# Reshaping a nanobody against a bacterial transcriptional regulator

The target is a transcriptional regulator from Pseudomonadota, or possibly one domain of it: MQIKPIRTVADNEAALKRIEQLFDAEPNTLEGDELEVLLTLVSAFEDAHFPIEAPDPIAAIQFRMEQ

The starting binder is a nanobody of 121 residues: QVQLVESGGGLVQAGGSLRLSCAASGRSLSDAVVGWFRQAPGKEREFVAVVDGATDSTDYAHSVKGRFTISRDNAKNTVYLQMNSLKPEDTAVYYCAVFYQLGRYAFKEYWGQGTQVTVSS

Backbone model:
């Protein structure tokens, strides 16, 4: 696993796609470790990039489904 | 790997009631958003009801408000849809879906196989 910072929205989007691929990974495996690292990096980037309160998850899902 | 199994569907007369169950395995529902969706023949899948596991906040499609109630039992890792005052237009395949948050705007979703609900007039 290479550790790379998330510096841009594009970096964050790429990390999210990788997280999606890894979501079913078992704990304490190389893939599971990568998942945990990426979740941490994405959380840190989004907290810094979107300093306002996170959106309501129900509203976000409903918006996604209407597209 | 997450799997969802719906049950409780069937044939019922208009005005009747059914309770659907969605049992999850592989991952806890306790922090997830879980919803019920339905698809009638020849129509697109539509939203029915949703619950946010972290806050217990709920929302419903306008067409089912006051008749349907979503609830959950964390000990059984199961979500329910109580459907009262059923109408023929409620006839559809009902699907359970779970959404795990990956980021503020991104979710990993899993879907069940569906359970048929048929409401006769």
């Amino acid at each position: 696993m290479q550790i790379k910072p998330i510096r841009t929205v594009a970096d964050n989007e790429a990390a999210l796609k990788r997280i999606e691929q890894l979501f079913d990974a078992e704990p304490n495996t190389l893939e599971g470790d990568e998942l945990e690292v990426l979740l941490t990096l994405v959380s840190a980037f989004e907290d810094a990039h979107f300093p306002i309160e996170a959106p309501d998850p129900i509203a976000a899902i409903q918006f996604r489904m209407e597209q | 790997q997450v799997q969802l199994v719906e049950s409780g569907g069937g044939l019922v007369q208009a005005g009747g009631s059914l309770r659907l169950s969605c049992a999850a395995s592989g991952r806890s529902l306790s922090d997830a958003v879980v919803g019920w969706f339905r698809q009638a023949p020849g129509k697109e899948r539509e939203f029915v009801a949703v619950v946010d596991g972290a806050t217990d906040s709920t929302d419903y499609a306008h067409s089912v408000k006051g008749r349907f109630t979503i609830s959950r039992d964390n000990a059984k890792n199961t979500v329910y849809l109580q459907m009262n005052s059923l109408k023929p237009e409620d006839t559809a395949v009902y699907y359970c879906a779970v959404f795990y948050q990956l980021g503020r705007y991104a979710f990993k979703e899993y879907w069940g196989q569906g359970t048929q609900v048929t409401v006769s007039s």

The site spans a helical patch around target Leu16, Ile19 and Phe23, the acidic Glu46 and Asp47, a loop from Phe50 to Asp56, and a helix carrying Pro57, Ile61 and Met65. The nanobody meets it mainly through CDR3, the third of its binding loops. Numbering runs sequentially along each chain and follows no antibody scheme.

All structures and binding effects here are computed, and none is measured in a laboratory. Each mutant is built on the working design, initially the starting nanobody, and takes its place only if predicted to bind better.

## Mutant 1

Q: Binder Arg104 forms a salt bridge with target Asp47 and hydrogen bonds to the target loop's backbone. Binder Tyr105 rests on that loop, and binder Glu109 pairs with target Arg64. What do R104W, Y105F and E109V do?

A: Predicted binding is weaker, and no reliable pose emerges. Removing the charged partners is a plausible cause, though the replacements cannot be judged separately.

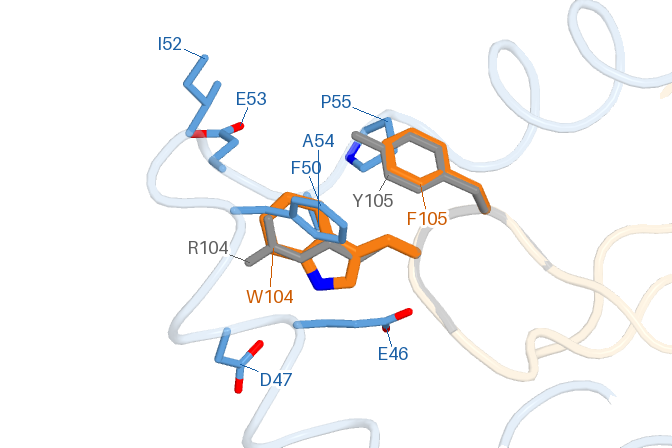
R104W and Y105F near target Asp47, Phe50 and Pro55, with old side chains gray, new ones orange and target residues blue. These views use one predicted model apiece and draw its polar contacts as dashes; the text counts only contacts that most of the models share.

## Mutant 2

Q: Thr58 in the binder's CDR2 only grazes target Ile58. How does T58L fare?

A: Predicted binding is about the same, so threonine stays. Leucine also just brushes target Ile58, which suggests that its extra hydrophobic surface goes largely unused.

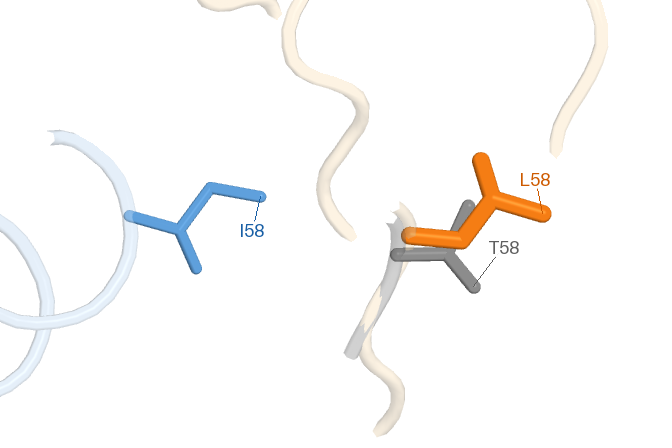
T58L beside target Ile58.

## Mutant 3

Q: Binder Val50, Tyr100 and Ala106 touch target Ile58, Phe23 and Leu16, respectively. What follows from V50A, Y100M and A106V?

A: This is a poorer predicted binder, with no dependable placement on the target. All the new side chains are hydrophobic, so size and shape may be the trouble.

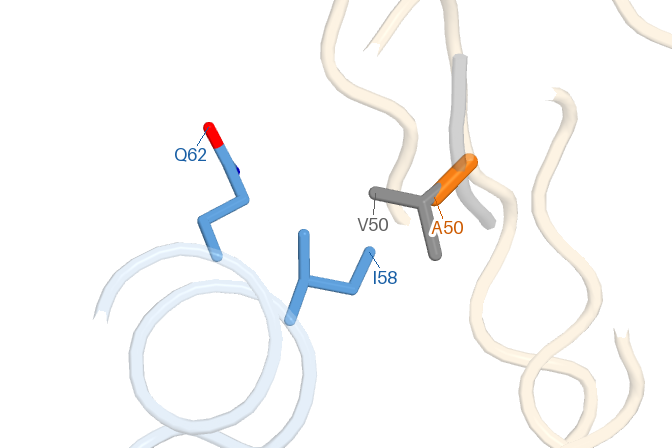
V50A with target Ile58 and Gln62.

## Mutant 4

Q: In CDR1, binder Arg27 lies against target Phe23 and hydrogen bonds to its backbone, while binder Ser57 hardly reaches target Ile58. What about R27H and S57G?

A: The pair is expected to hurt, and the pose is uncertain. Histidine may lack arginine's reach, or glycine may loosen CDR2.

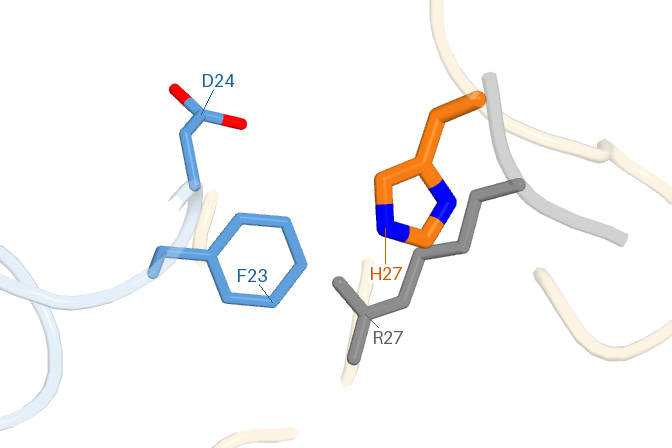
R27H near target Phe23 and Asp24.

## Mutant 5

Q: R27Q changes the same neighbor of target Phe23, and Q101H replaces a CDR3 glutamine that skims target Pro57. What is their joint effect?

A: Predicted binding weakens, leaving no trustworthy contacts to inspect. Losing binder Arg27 could again contribute, but Q101H might too.

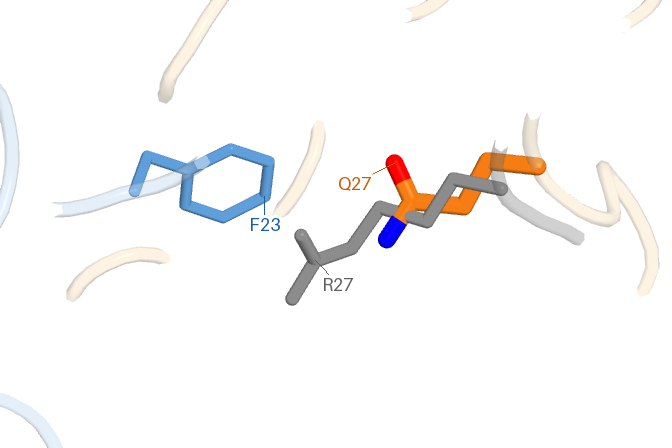
R27Q beside target Phe23.

## Mutant 6

Q: Binder Leu102 sits against target Ile19, Glu20 and Phe23, and binder Phe107 covers target Pro57, Ala60 and Ile61. What happens with L102I and F107I?

A: Predicted binding hardly changes, and neither is kept. Binder Ile102 holds the same partners, while Ile107 only skirts target Ile61 and Arg64. Both replacements could be neutral, or a gain could offset a loss.

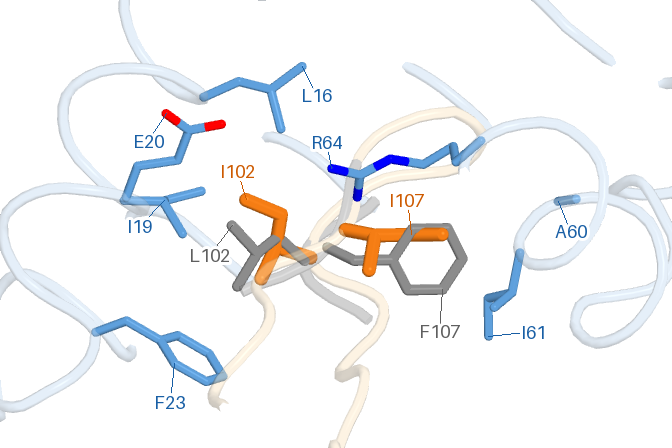
L102I and F107I among target Ile19, Phe23, Ile61 and Arg64.

## Mutant 7

Q: R27P replaces the arginine on target Phe23, and E109D shortens the acid paired with target Arg64. How do they perform?

A: The mutant is a poorer predicted binder whose pose cannot be trusted. Proline cannot donate arginine's hydrogen bond, and aspartate may fall short of the salt bridge. Either could matter.

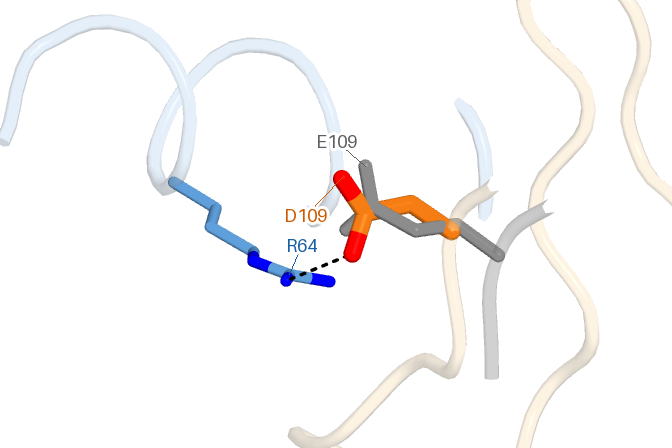
E109D with target Arg64.

## Mutant 8

Q: F107W enlarges the binder ring lying over target Pro57, Ala60 and Ile61. What does it do?

A: Predicted binding is stronger, and F107W enters the working design. Tryptophan rests on target Pro57 and Ile61, and a close approach of like charges, binder Asp52 and target Asp56, disappears. The broader ring may seat the nanobody in a way that eases this repulsion.

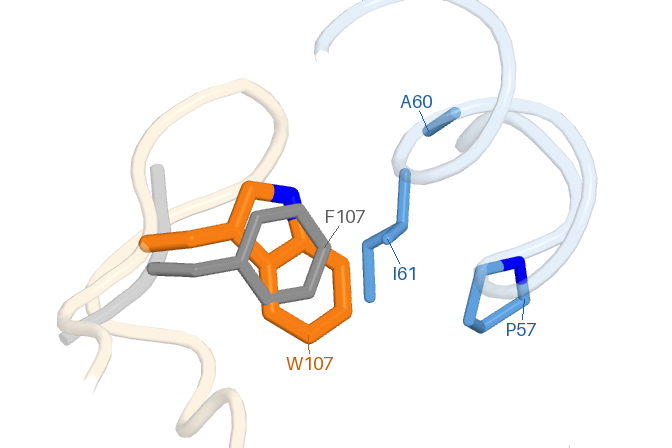
F107W against target Pro57, Ala60 and Ile61.

## Mutant 9

Q: Binder Gln101 now has no consistent contact with the target. What comes of Q101R?

A: It is expected to help and is carried forward. The arginine hydrogen bonds to the backbone of target Pro55, probably because its longer side chain can reach a carbonyl oxygen there. Nearby, binder Asp52 gains contact with target Pro57, and binder Trp107 with target Ala60.

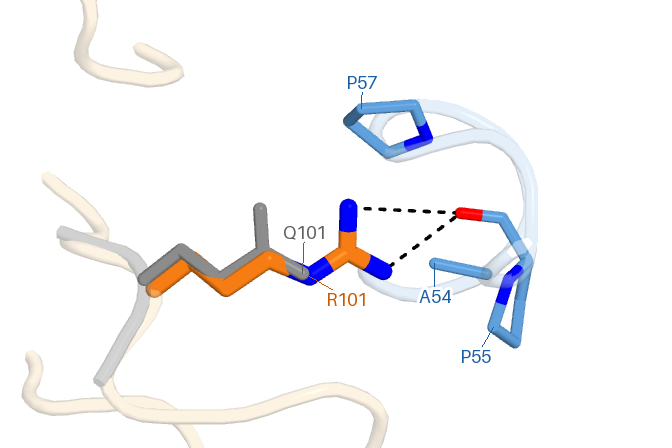
Q101R near target Ala54, Pro55 and Pro57.

## Mutant 10

Q: Binder Trp107 covers target Pro57, Ala60 and Ile61. With Q101R in place, what does the reversal W107F do?

A: Predicted binding is much weaker, so tryptophan stays. Phenylalanine touches the same residues, but binder Asp52 again approaches target Asp56, and binder Phe99 and Ala106 lose target Met65 and Leu16, respectively. This supports the idea that tryptophan influences the fit of the wider interface.

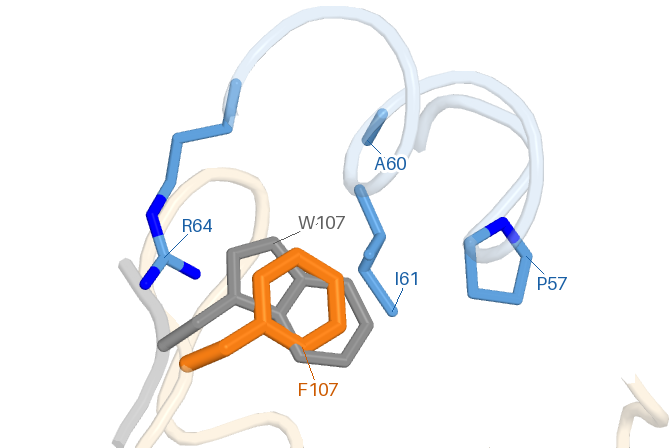
W107F with target Pro57, Ala60, Ile61 and Arg64.

## Mutant 11

Q: Binder Gly103 makes only glancing contact with target Leu16, Val42 and Glu46. How does G103P turn out?

A: It is a far poorer predicted binder, with no convincing pose. CDR3 may need glycine's backbone freedom here, or there may be no room for a side chain.

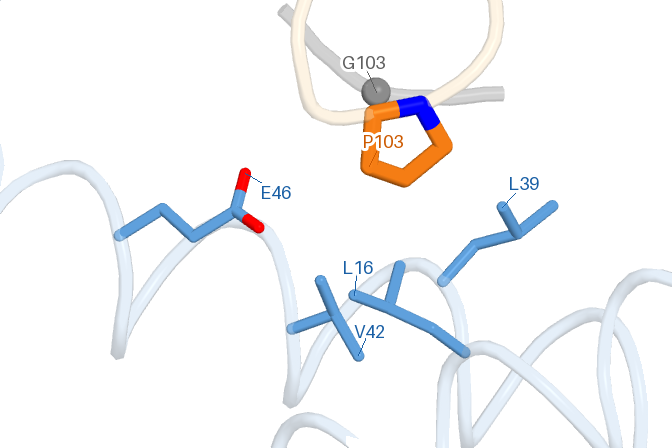
G103P among target Leu16, Leu39, Val42 and Glu46.

## Mutant 12

Q: Binder Leu102 meets the target's Phe23 patch, Arg104 engages target Glu46, Asp47 and the adjoining loop, and Tyr105 touches target Pro55. What do L102I, R104K and Y105F bring?

A: Predicted binding strengthens, and all three join the working design. Isoleucine reaches target Leu16. Lysine keeps the salt bridge and hydrogen bonds to the backbone of target Phe50 and Ile52, while phenylalanine nestles against target Phe50, Ile52 and Pro55. Better hydrophobic fit with the charge preserved is a likely reason, though this mutant cannot divide the credit.

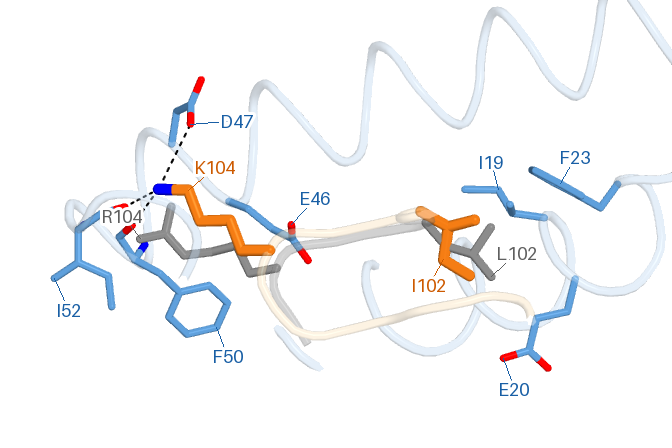
R104K and L102I with target Ile19, Phe23, Glu46, Asp47 and Phe50.

## Mutant 13

Q: In CDR2, binder Gly53 has no regular target partner, and Ser57 lightly brushes target Ile58. What is the effect of G53L and S57R?

A: The result is a better predicted binder, and both are kept. Binder Arg57 forms a salt bridge with target Asp56, and binder Lys108 gains a hydrogen bond to the backbone of target Glu20. The leucine finds no lasting contact, so charge pairing is the more obvious explanation, although an effect on loop shape remains possible.

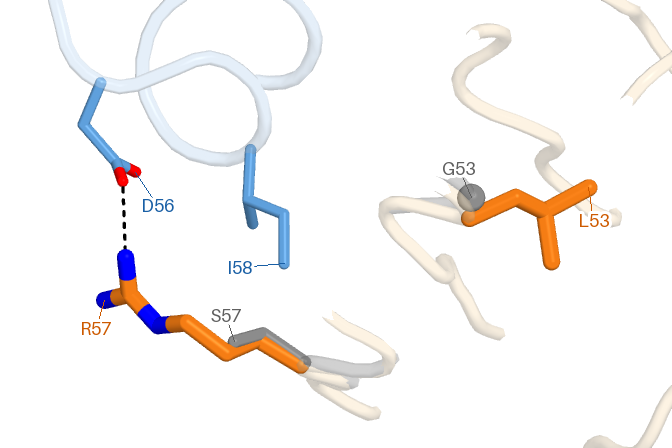
S57R and G53L with target Asp56 and Ile58.

## Mutant 14

Q: Binder Lys104 pairs with target Asp47 and bonds to the target loop's backbone. What does K104R do alone?

A: It is expected to hurt, so lysine stays. Arginine makes nearly the same contacts, but binder Phe105 loses target Ile52, and binder Lys108 loses its bond to target Glu20. The slimmer lysine may let its neighbors settle more closely.

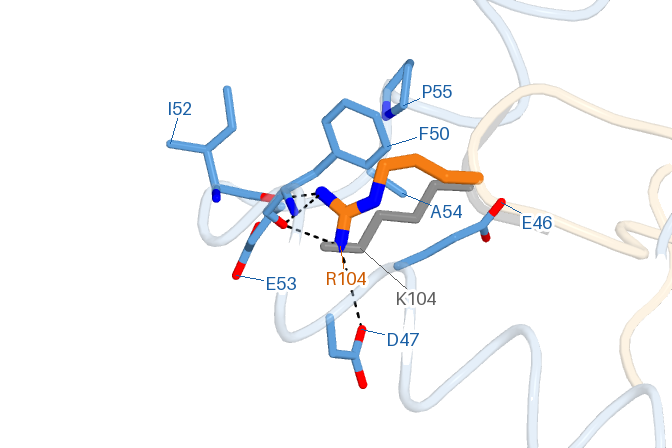
K104R near target Glu46, Asp47, Phe50 and Ile52.

## Mutant 15

Q: Binder Phe99 touches target Ile61 and Met65, Arg101 bonds to the backbone of target Pro55, and Trp107 covers the target helix at Pro57. What follows from F99M, R101W and W107M?

A: Predicted binding falls sharply. Binder Met99 meets target Ile61 and Arg64, Trp101 leans on target Pro57 without the hydrogen bond, and Met107 scarcely reaches the helix. Losing both that bond and the aromatic cover probably contributes.

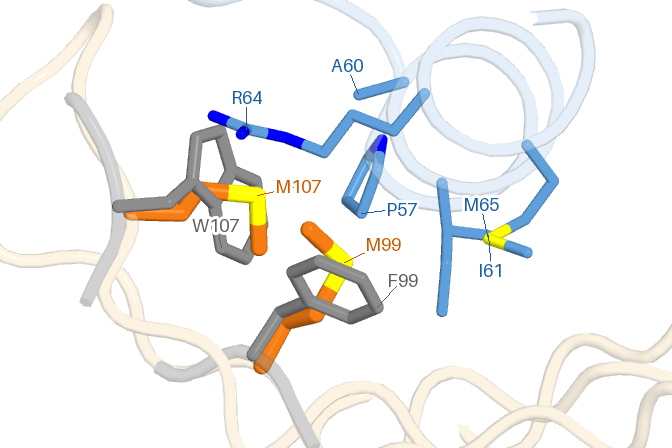
W107M and F99M along target Pro57, Ile61, Arg64 and Met65.

## Mutant 16

Q: Binder Val33 rests on target Ile61, and binder Arg57 pairs with target Asp56. How do V33I and R57H fare?

A: Together they make a poorer predicted binder. Isoleucine shifts to target Pro57, while histidine touches target Ile58 and forms no salt bridge. The missing charge pair is a likely cost, though the added bulk at position 33 may also count.

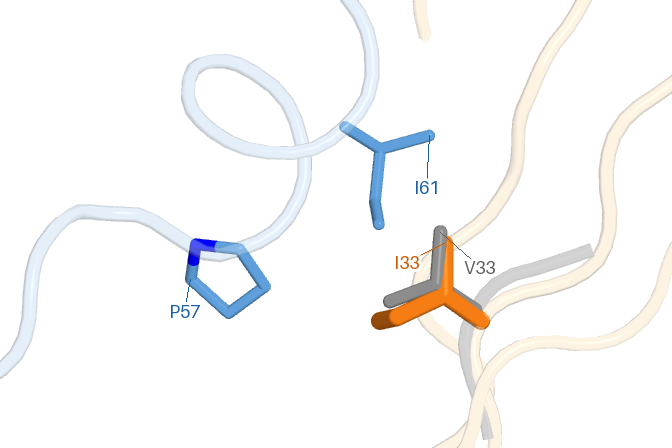
V33I beside target Pro57 and Ile61.

## Mutant 17

Q: Binder Val33 and Trp107 share target Ile61, while binder Ile102 spans target Leu16, Ile19, Glu20 and Phe23. What happens with V33I, I102L and W107F?

A: Predicted binding is far weaker. Binder Ile33 adds target Pro57 and Phe107 keeps tryptophan's partners, but Leu102 loses target Leu16, and binder Phe99 loses target Met65. W107F was very costly alone in mutant 10, so it could explain much of this.

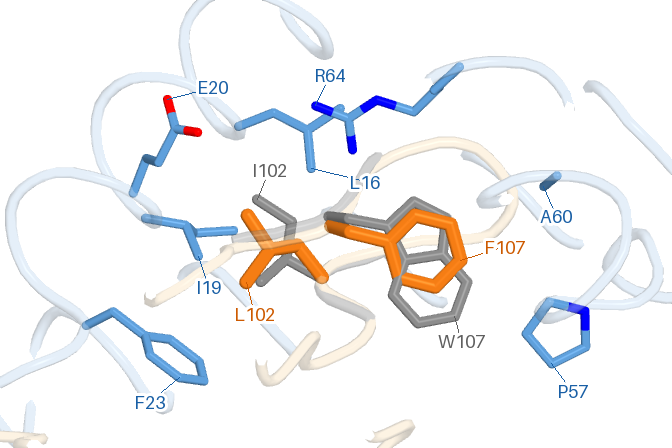
I102L and W107F with target Leu16, Phe23, Pro57 and Ala60.

## Mutant 18

Q: Binder Asp59 and Arg101 hydrogen bond to target Gln62 and Pro55, respectively, and binder Ile102 reaches target Leu16. What about D59E, R101L and I102L?

A: These are expected to hurt badly. Binder Glu59 and Leu101 merely lie against target Ile58 and Pro57, and Leu102 again misses target Leu16. The new packing seems a poor exchange for the hydrogen bonds.

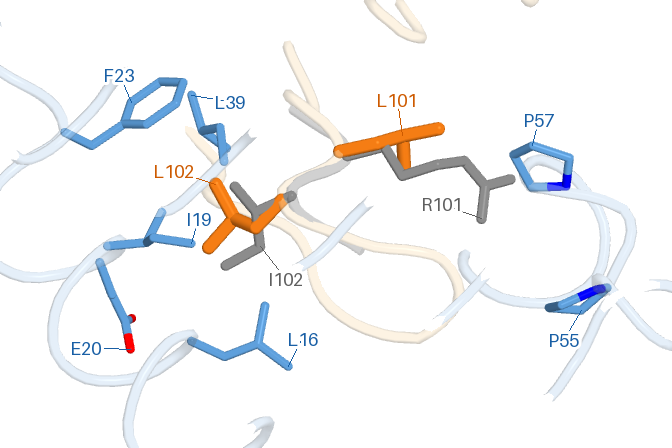
I102L and R101L near target Leu16, Phe23, Pro55 and Pro57.

## Mutant 19

Q: Binder Arg27 holds target Phe23, and binder Gly103 passes close to target Leu16, Val42 and Glu46. What do R27V and G103E do?

A: The mutant is a much poorer predicted binder, with an unresolved pose. Glutamate, like proline, may not fit where glycine does, and it could repel target Glu46. Valine also lacks arginine's ability to hydrogen bond through its side chain.

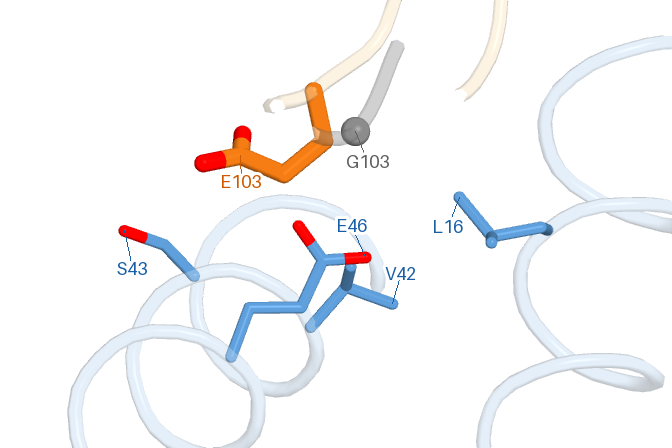
G103E among target Leu16, Val42, Ser43 and Glu46.

## The final design

The best design is mutant 13: QVQLVESGGGLVQAGGSLRLSCAASGRSLSDAVVGWFRQAPGKEREFVAVVDLATDRTDYAHSVKGRFTISRDNAKNTVYLQMNSLKPEDTAVYYCAVFYRIGKFAWKEYWGQGTQVTVSS

It carries G53L, S57R, Q101R, L102I, R104K, Y105F and F107W. Its predicted binding is far stronger than the starting nanobody's, and its interface is modelled with confidence.

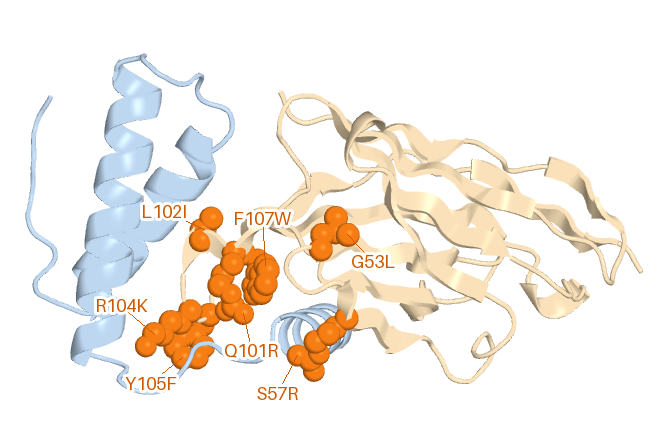
The final complex, with the target pale blue, the binder pale orange and side chains that differ from the start as orange spheres.

## What this target wants from a binder

The predictions favor closely fitted hydrophobic side chains in CDR3. The clearest case is tryptophan at binder position 107, over target Pro57, Ala60 and Ile61, with binder Phe99 covering the same helix. Binder Ile102 appears to suit the target's Leu16 to Phe23 patch, and Phe105 the target loop, though neither was tested alone.

They also favor positive side chains facing the target's acids and backbone carbonyls. Binder Arg101 reaches the backbone of target Pro55, and lysine does better than arginine at binder position 104, opposite target Asp47. Single replacements support both. Binder Arg57 complements target Asp56, on the evidence of paired replacements only.

The predictions argue against shrinking binder Trp107, replacing Gly103 or trading hydrogen bonds for hydrophobic contact alone. Binder Arg27 and Glu109 also look worth keeping, since every mutant that altered them has weaker predicted binding, although always alongside other replacements.